# Reading the interface between a minibinder and a nucleotide hydrolase

The starting design is a helical minibinder of 63 residues, which rests its first and third helices against the putative 2'-deoxynucleoside 5'-phosphate N-hydrolase 1 of Lactobacillaceae. All structures and binding changes here come from computation, and none is measured in a laboratory.

Target sequence: MKFPMRIYFSGSIRGSEEDVKIYHKLIAALQNYGDVLTEHLGRHLLTAKGQSHFSDKFVHDRDIGWLKSSDLIVADTSIPSLGVGYELAYAEQLQIPAIVLNNPKHKNLSAMIKGSQYFNYHQYHNTSEAIEIINQEVPKYQKQIKR

Starting design: MSEYDKRFEEKGEKTRKALQKAIEKGMTVEEFEKYYKKELPDSDDPLSRAFLTVAKQILKEQQ

Computed backbone of the complex, before any changes:
């Protein structure tokens, strides 16, 4: 049997409560296609005590390790985030496929991401559309797993 | 709070408690997975599988 697809989900941890709820629904949709690694789930599993004991180096190295081990990156760029931008650049340098989901209602996406020809870029206007994009695009990468 | 959000928070909290117990007892990843499924018998949904995947990775990194 082939390995399940490993998907790294990237999204701002500093978005509004509503934006975070959207991310949780996107993560659930991605789970239909593979194993999802993401700080959003990771931070729920660590108490406030545990989070206060993690160094920036540990968080960085863990998240980049998860990203590097993934077959596909799915990033939500709707809320501007240096971390998301950093992770997308990392994925491009490593040639890991990346889908970018952006809700333009909030903010314009940086030309540094939008102007790249590397990313599979899609706009969405509500959660149902984002899930439809996931269901449309993610299966295309299941045939391309190099692991 | 939506019904999905309540489910998300509930599954996250239950998974966190199970992971903390696994760390405390020094469980292997395999032992933790069995323990998790025993503690959360309705854990076949994508969200529970996502939490389990990340929890297993965290446990492995603690070892």
């Amino acid at each position: 049997m082939k390995f399940p697809m490993r998907i790294y989900f990237s999204g701002s941890i500093r978005g509004s409560e509503e934006d975070v709820k959207i991310y949780h629904k996107l993560i659930a949709a991605l789970q239909n296609y593979g194993d999802v690694l993401t700080e959003h789930l990771g931070r729920h599993l660590l108490t406030a005590k545990g989070q206060s004991h993690f160094s920036d180096k540990f968080v960085h190295d863990r998240d980049i390790g998860w990203l590097k081990s993934s077959d596909l990156i799915v990033a939500d760029t709707s809320i501007p985030s240096l971390g998301v931008g950093y992770e997308l650049a990392y994925a491009e340098q490593l040639q890991i496929p990346a889908i970018v989901l952006n809700n333009p209602k909030h903010k314009n996406l940086s030309a540094m991401i939008k102007g790249s020809q590397y990313f599979n870029y899609h706009q969405y206007h509500n959660t149902s559309e984002a899930i439809e994009i996931i269901n449309q695009e993610v299966p295309k990468y299941q045939k391309q797993i190099k692991r | 709070m939506s019904e999905y959000d309540k489910r998300f928070e509930e599954k996250g909290e239950k998974t966190r408690k199970a992971l903390q117990k696994a760390i405390e007892k020094g469980m292997t990843v395999e032992e933790f997975e069995k323990y998790y499924k025993k503690e959360l018998p309705d854990s076949d949904d994508p969200l529970s599988r996502a939490f389990l995947t990340v929890a297993k990775q965290i446990l492995k990194e603690q070892q």

From helix 1, the binder's Tyr4 and Phe8 lie against the target's His24, while Thr15 and Arg16 reach its Leu45. From helix 3, Phe51, Val54 and Ile58 cover a hydrophobic patch made of the target's Leu37, Leu41, Leu45, Leu46 and Trp66. The start of that helix meets the target's Gln31. Each step is built on the best design so far and compared with it.

## Around the target's Leu45

The first step puts methionine in place of the binder's Arg16, in helix 1, and is predicted to improve binding greatly. Arginine touches the target's Leu45 and Thr47; methionine keeps both and adds Ala48. An uncharged, flexible chain may suit this largely nonpolar spot. Contacts also shift elsewhere, with the binder's Gln57 gaining a hydrogen bond to the target's Arg6, so the benefit need not be local. Met16 is carried forward.

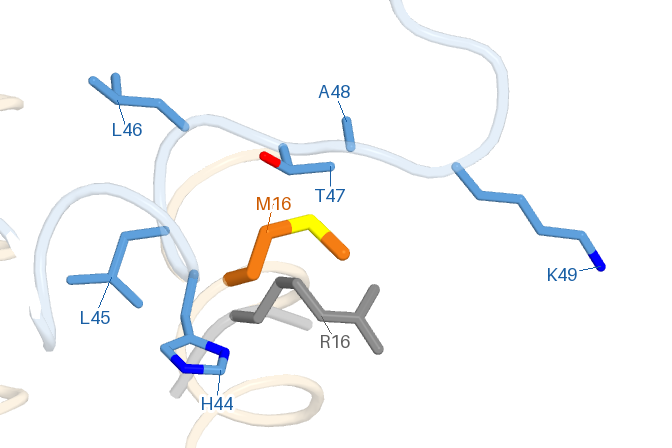
Methionine in place of Arg16 near the target's Leu45, Thr47 and Ala48, with the old side chain gray, the new one orange and target residues blue. Throughout, dashed lines are the polar contacts of just the one model drawn; only those that persist from model to model count as bonds in the text.

Phenylalanine in place of Gly12, also in helix 1, is expected to hurt badly. Glycine only grazes the target's His44 and Leu45, and the variant cannot be placed reliably on the target. There is probably too little room for a ring, and Gly12 stays.

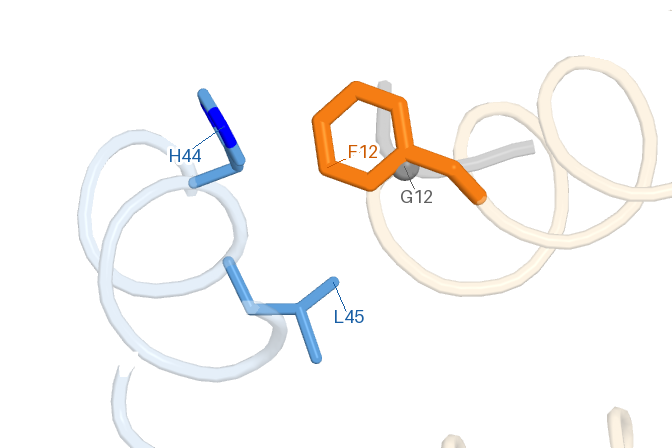
Phenylalanine in place of Gly12, beside the target's His44 and Leu45.

In helix 3, tyrosine in place of Ala55 is predicted to be very harmful. Alanine makes slight contact with the target's Leu45, whereas tyrosine leaves the binding arrangement uncertain. A light contact does not guarantee spare room, and the larger side chain may force the surfaces apart. Alanine is retained.

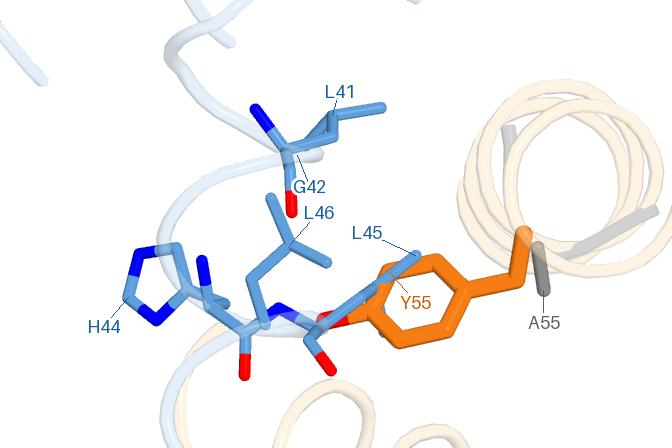
Tyrosine in place of Ala55, overlaid on the earlier pose near the target's Leu41, Leu45 and Leu46.

## Along helix 3

Isoleucine in place of the binder's Glu61 is predicted to diminish binding sharply. Glutamate forms a hydrogen bond with the target's Trp66, which a hydrocarbon side chain cannot do. That loss may be why no dependable complex emerges, and the replacement is dropped.

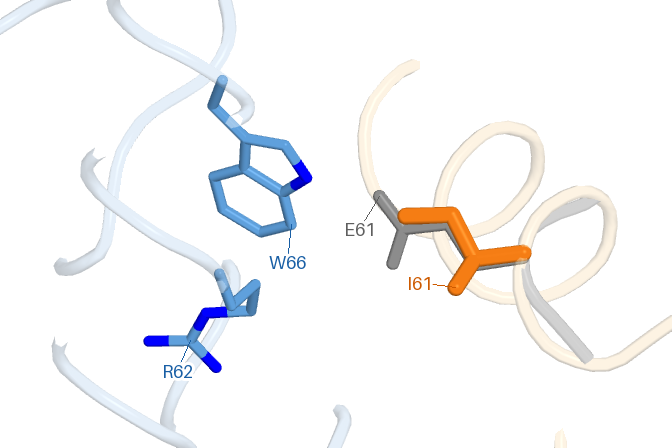
Isoleucine in place of Glu61, overlaid on the earlier pose beside the target's Arg62 and Trp66.

With tyrosine in place of the binder's Phe51, binding is predicted to be severely impaired. Phenylalanine nestles against the target's Leu41, His44 and Leu45, while the variant has no well-defined position. The added hydroxyl needs both space and a polar partner, and this site may offer neither. Phe51 remains.

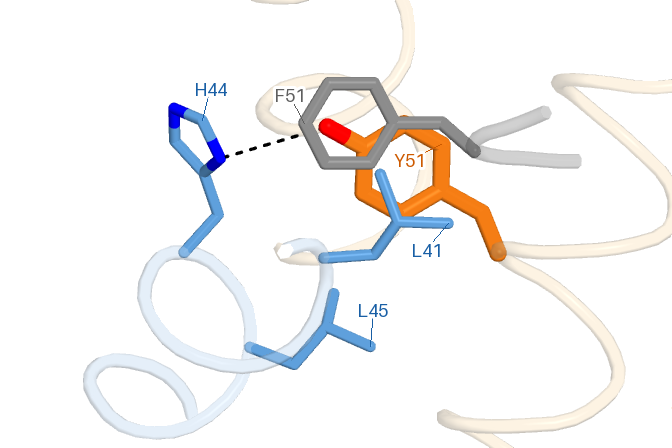
Tyrosine in place of Phe51, among the target's Leu41, His44 and Leu45.

Alanine in place of the binder's Arg49 is expected to hurt considerably. Arginine now only brushes the target's Gln31 and Asn32, yet without it the modelled docking becomes unreliable. Such faint contacts do not explain the result. Arginine is kept.

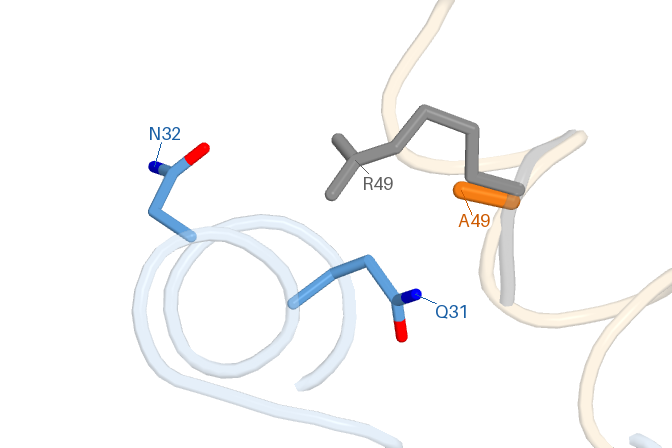
Alanine in place of Arg49, overlaid on the earlier pose near the target's Gln31 and Asn32.

Arginine in place of the binder's Glu61 is predicted to impair binding heavily. Glutamate's hydrogen bond to the target's Trp66 gives way to an uncertain complex. Like isoleucine, arginine cannot accept a hydrogen bond from the tryptophan ring, which suggests that an acceptor matters here. It also brings positive charge near the target's Arg62. Glu61 stays.

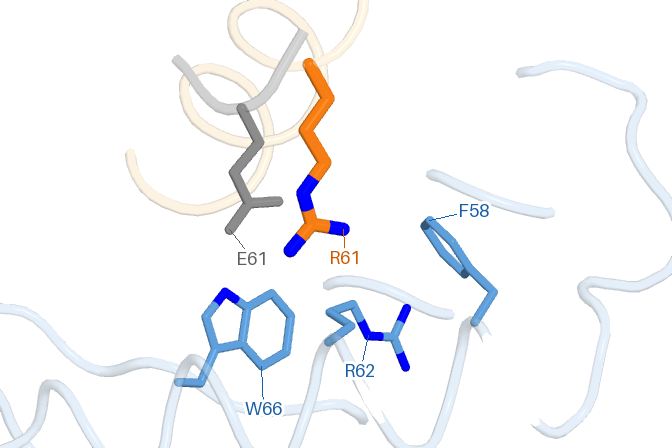
Arginine in place of Glu61, near the target's Phe58, Arg62 and Trp66.

## The rim and the hydrophobic center

Valine in place of the binder's Gln20, in helix 1, is predicted to boost binding substantially. Glutamine touches the target's Ala48, while valine makes no lasting contact with the target. Elsewhere, the binder's Phe8 gains the target's Val20 and His40, and Met16 loses the target's Thr47. The benefit therefore seems indirect, perhaps from helix 1 settling differently. This becomes the best design so far.

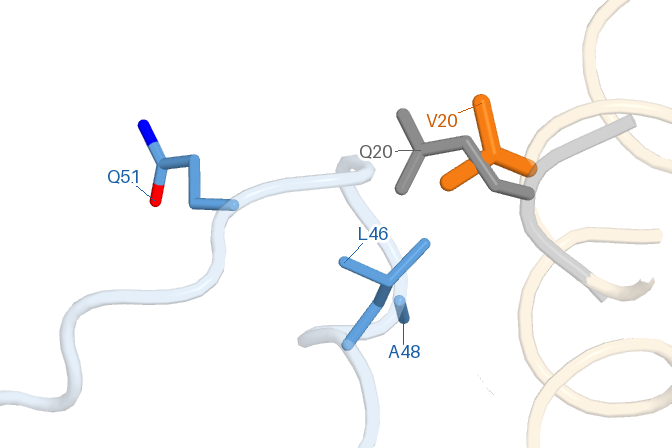
Valine in place of Gln20, near the target's Leu46, Ala48 and Gln51.

Leucine in place of the binder's Phe51 is predicted to be strongly harmful. It preserves the contacts with the target's Leu41 and Leu45 but loses His44. Taken with the tyrosine result, this suggests a site that needs a ring's reach without an added hydroxyl. Phenylalanine is retained.

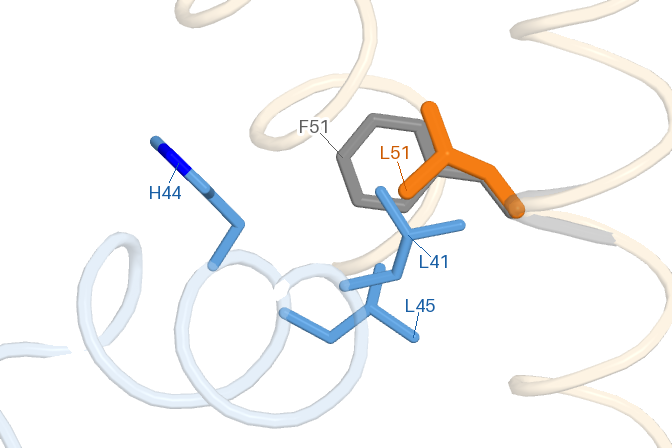
Leucine in place of Phe51, among the target's Leu41, His44 and Leu45.

Next door, phenylalanine in place of the binder's Leu52 is predicted to be harmless, though no help. Neither side chain engages the target steadily. Neighbors in a helix point about 100 degrees apart, so they can have very different roles. Leu52 stays.

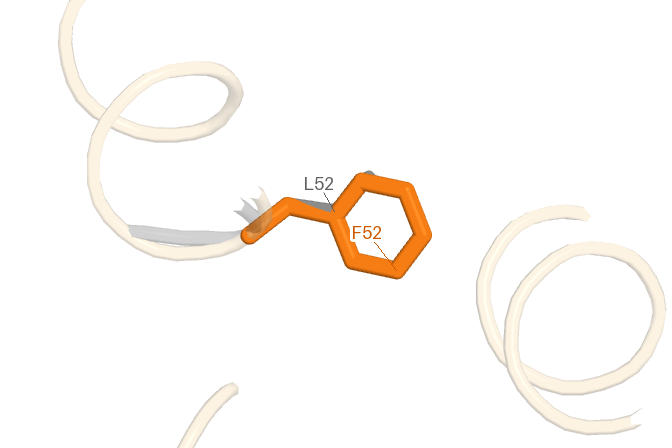
Phenylalanine in place of Leu52, with no target residue near enough to draw.

Tyrosine in place of the binder's Val54 is expected to hurt a great deal. Valine sits in the middle of helix 3's contact face, against the target's Leu37, Leu41, Leu45 and Trp66. With tyrosine no convincing fit is found, probably because the ring overfills an enclosed space. Valine is kept.

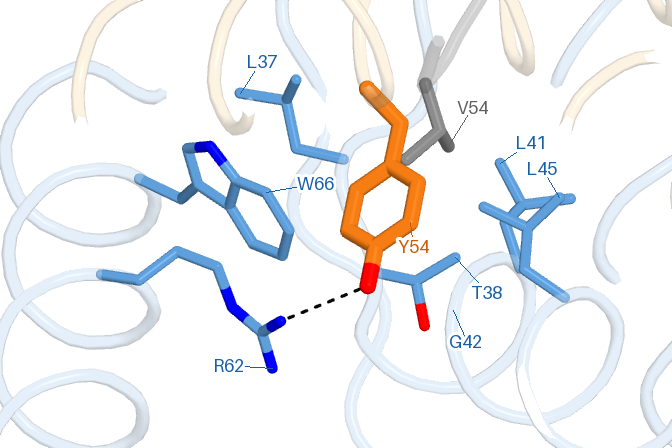
Tyrosine in place of Val54, surrounded by the target's Leu37, Leu41, Leu45 and Trp66.

## Charged positions in helix 1 and a loop

Glutamate in place of the binder's Asp5, in helix 1, is predicted to leave binding about the same. Both side chains touch the target's Glu17, so lengthening the chain leaves negative charges close together. The replacement is not adopted at this step.

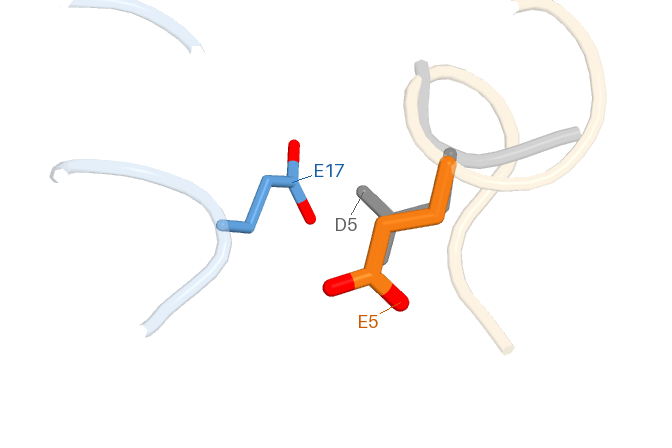
Glutamate in place of Asp5, beside the target's Glu17.

The next step combines glutamate in place of the binder's Asp5, arginine in place of Met16 and glutamate in place of Asp45, and is predicted to improve binding. Glu5 still lies against the target's Glu17, and position 45, in a binder loop, has no steady target contact before or after. Arg16 touches the target's Leu45 and Leu46, where methionine by now reaches only Leu45.

No single replacement can take the credit, although Glu5 alone made little difference. Arginine's return suggests that the preference at position 16 depends on its surroundings, which now include the binder's Val20. All three replacements are carried forward.

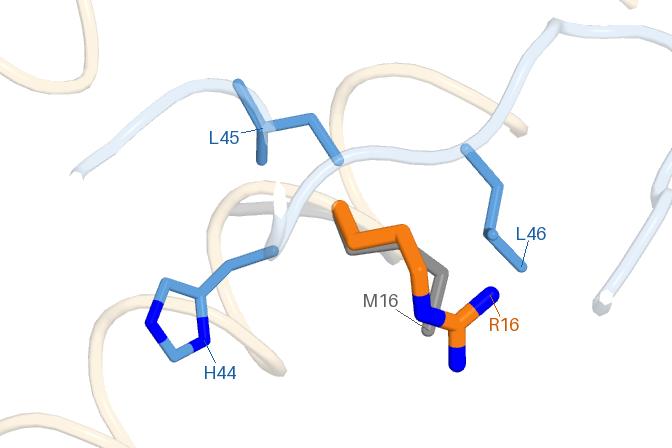
Arginine in place of Met16, near the target's His44, Leu45 and Leu46.

## Facing the target's His24 and Gln31

Threonine in place of the binder's Ala50, in helix 3, is predicted to diminish binding greatly. Alanine lightly touches the target's Ile27, Gln31 and Leu41; with threonine, the binder's placement is in doubt. A branched side chain may crowd this spot, and it also favors a helix less than alanine does. Ala50 remains.

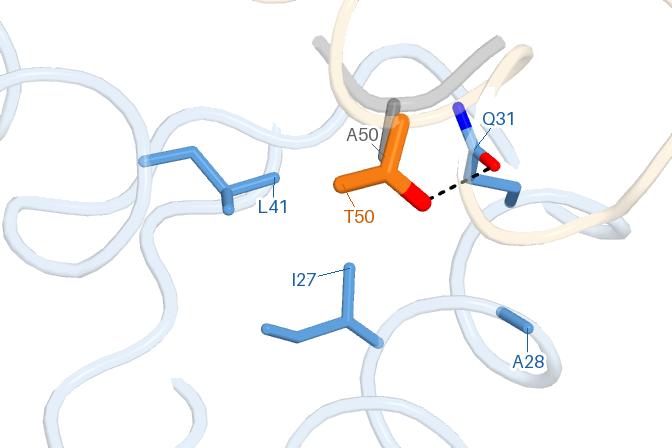
Threonine in place of Ala50, near the target's Ile27, Ala28, Gln31 and Leu41.

Serine in place of the binder's Glu9, glutamate in place of its Val20 and glutamine in place of its Ala50 are together predicted to be very harmful. Serine loses Glu9's hydrogen bond to the target's His44, and Glu20 merely skims the target's Thr47. Gln50 forms a hydrogen bond to the backbone of the target's His24 and rests against Ile27 and Ala28.

The binder's hydrogen bonds to the target's Gln31 rearrange, while Phe8 loses the target's His40 and Val54 loses its Leu37. The new polar contacts may come at the expense of central packing, but the blame cannot be pinned on one replacement. None is kept.

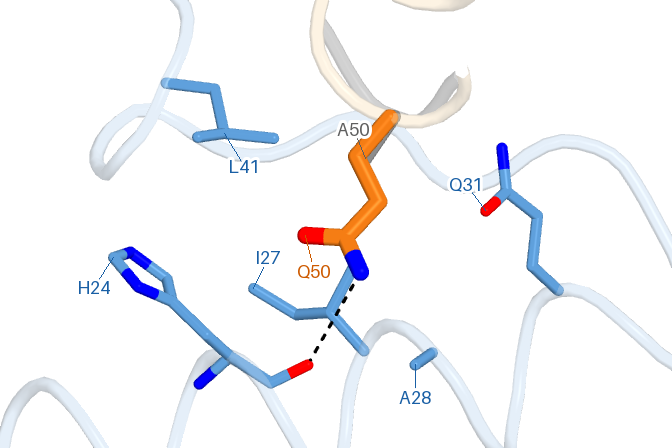
Glutamine in place of Ala50, near the target's His24, Ile27, Ala28 and Gln31.

Aspartate in place of the binder's Tyr4, in helix 1, is predicted to impair binding markedly. Tyrosine lies across the target's Glu17, Lys21 and His24 and forms a hydrogen bond with His24. Aspartate only just reaches Lys21, and the binder's Phe8 slips away from the target's Val20 and His40. An opposite charge near the lysine apparently cannot make up for the broad ring. Tyr4 stays.

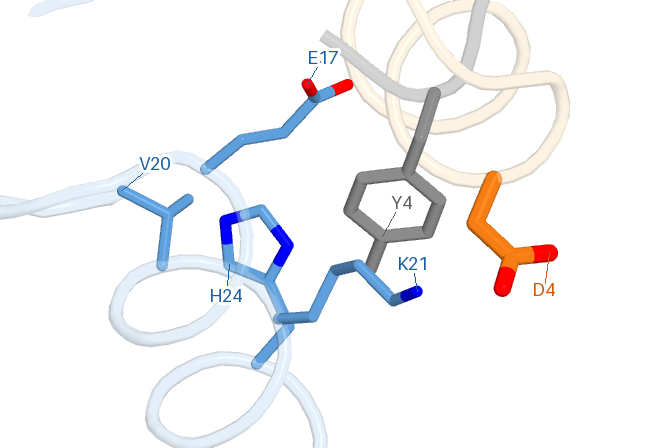
Aspartate in place of Tyr4, near the target's Glu17, Val20, Lys21 and His24.

## What this target wants from a binder

The best design overall comes from the step that combines Glu5, Arg16 and Glu45. It differs from the start only by Glu5, Val20 and Glu45. Its interface is modelled with confidence, and its predicted binding is much improved over the start.

Final design: MSEYEKRFEEKGEKTRKALVKAIEKGMTVEEFEKYYKKELPDSDEPLSRAFLTVAKQILKEQQ

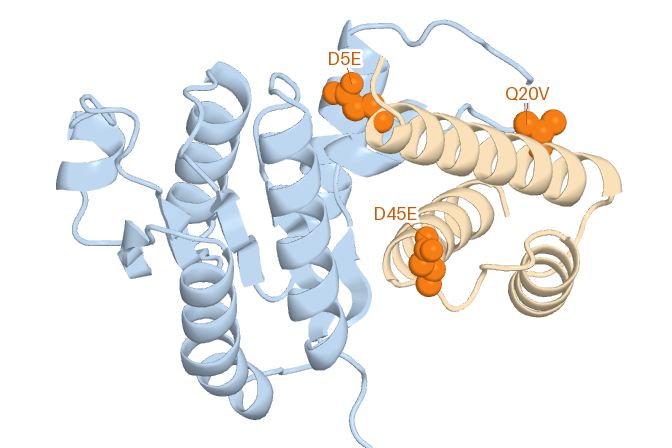
The final complex, with the target pale blue, the binder pale orange and side chains that differ from the start as orange spheres.

The predictions favor a closely fitted hydrophobic center on the target's Leu37, Leu41, Leu45 and Trp66. In the binder, this means phenylalanine at 51 and a compact valine at 54, supported by Ile58. On helix 1, Tyr4 and Phe8 supply broad rings around the target's His24, although Phe8 is never varied.

At the edges, the predictions favor a hydrogen bond acceptor at binder position 61, facing the target's Trp66, and keeping Arg49, for reasons that remain unclear. Valine is preferred to glutamine at 20, while 16 takes a long, flexible side chain whose best identity appears to depend on context.

The replacements to avoid, on these predictions, are bulkier side chains at the binder's Gly12, Ala50, Val54 and Ala55, tyrosine or leucine at 51, isoleucine or arginine at 61, and a short acidic side chain at 4.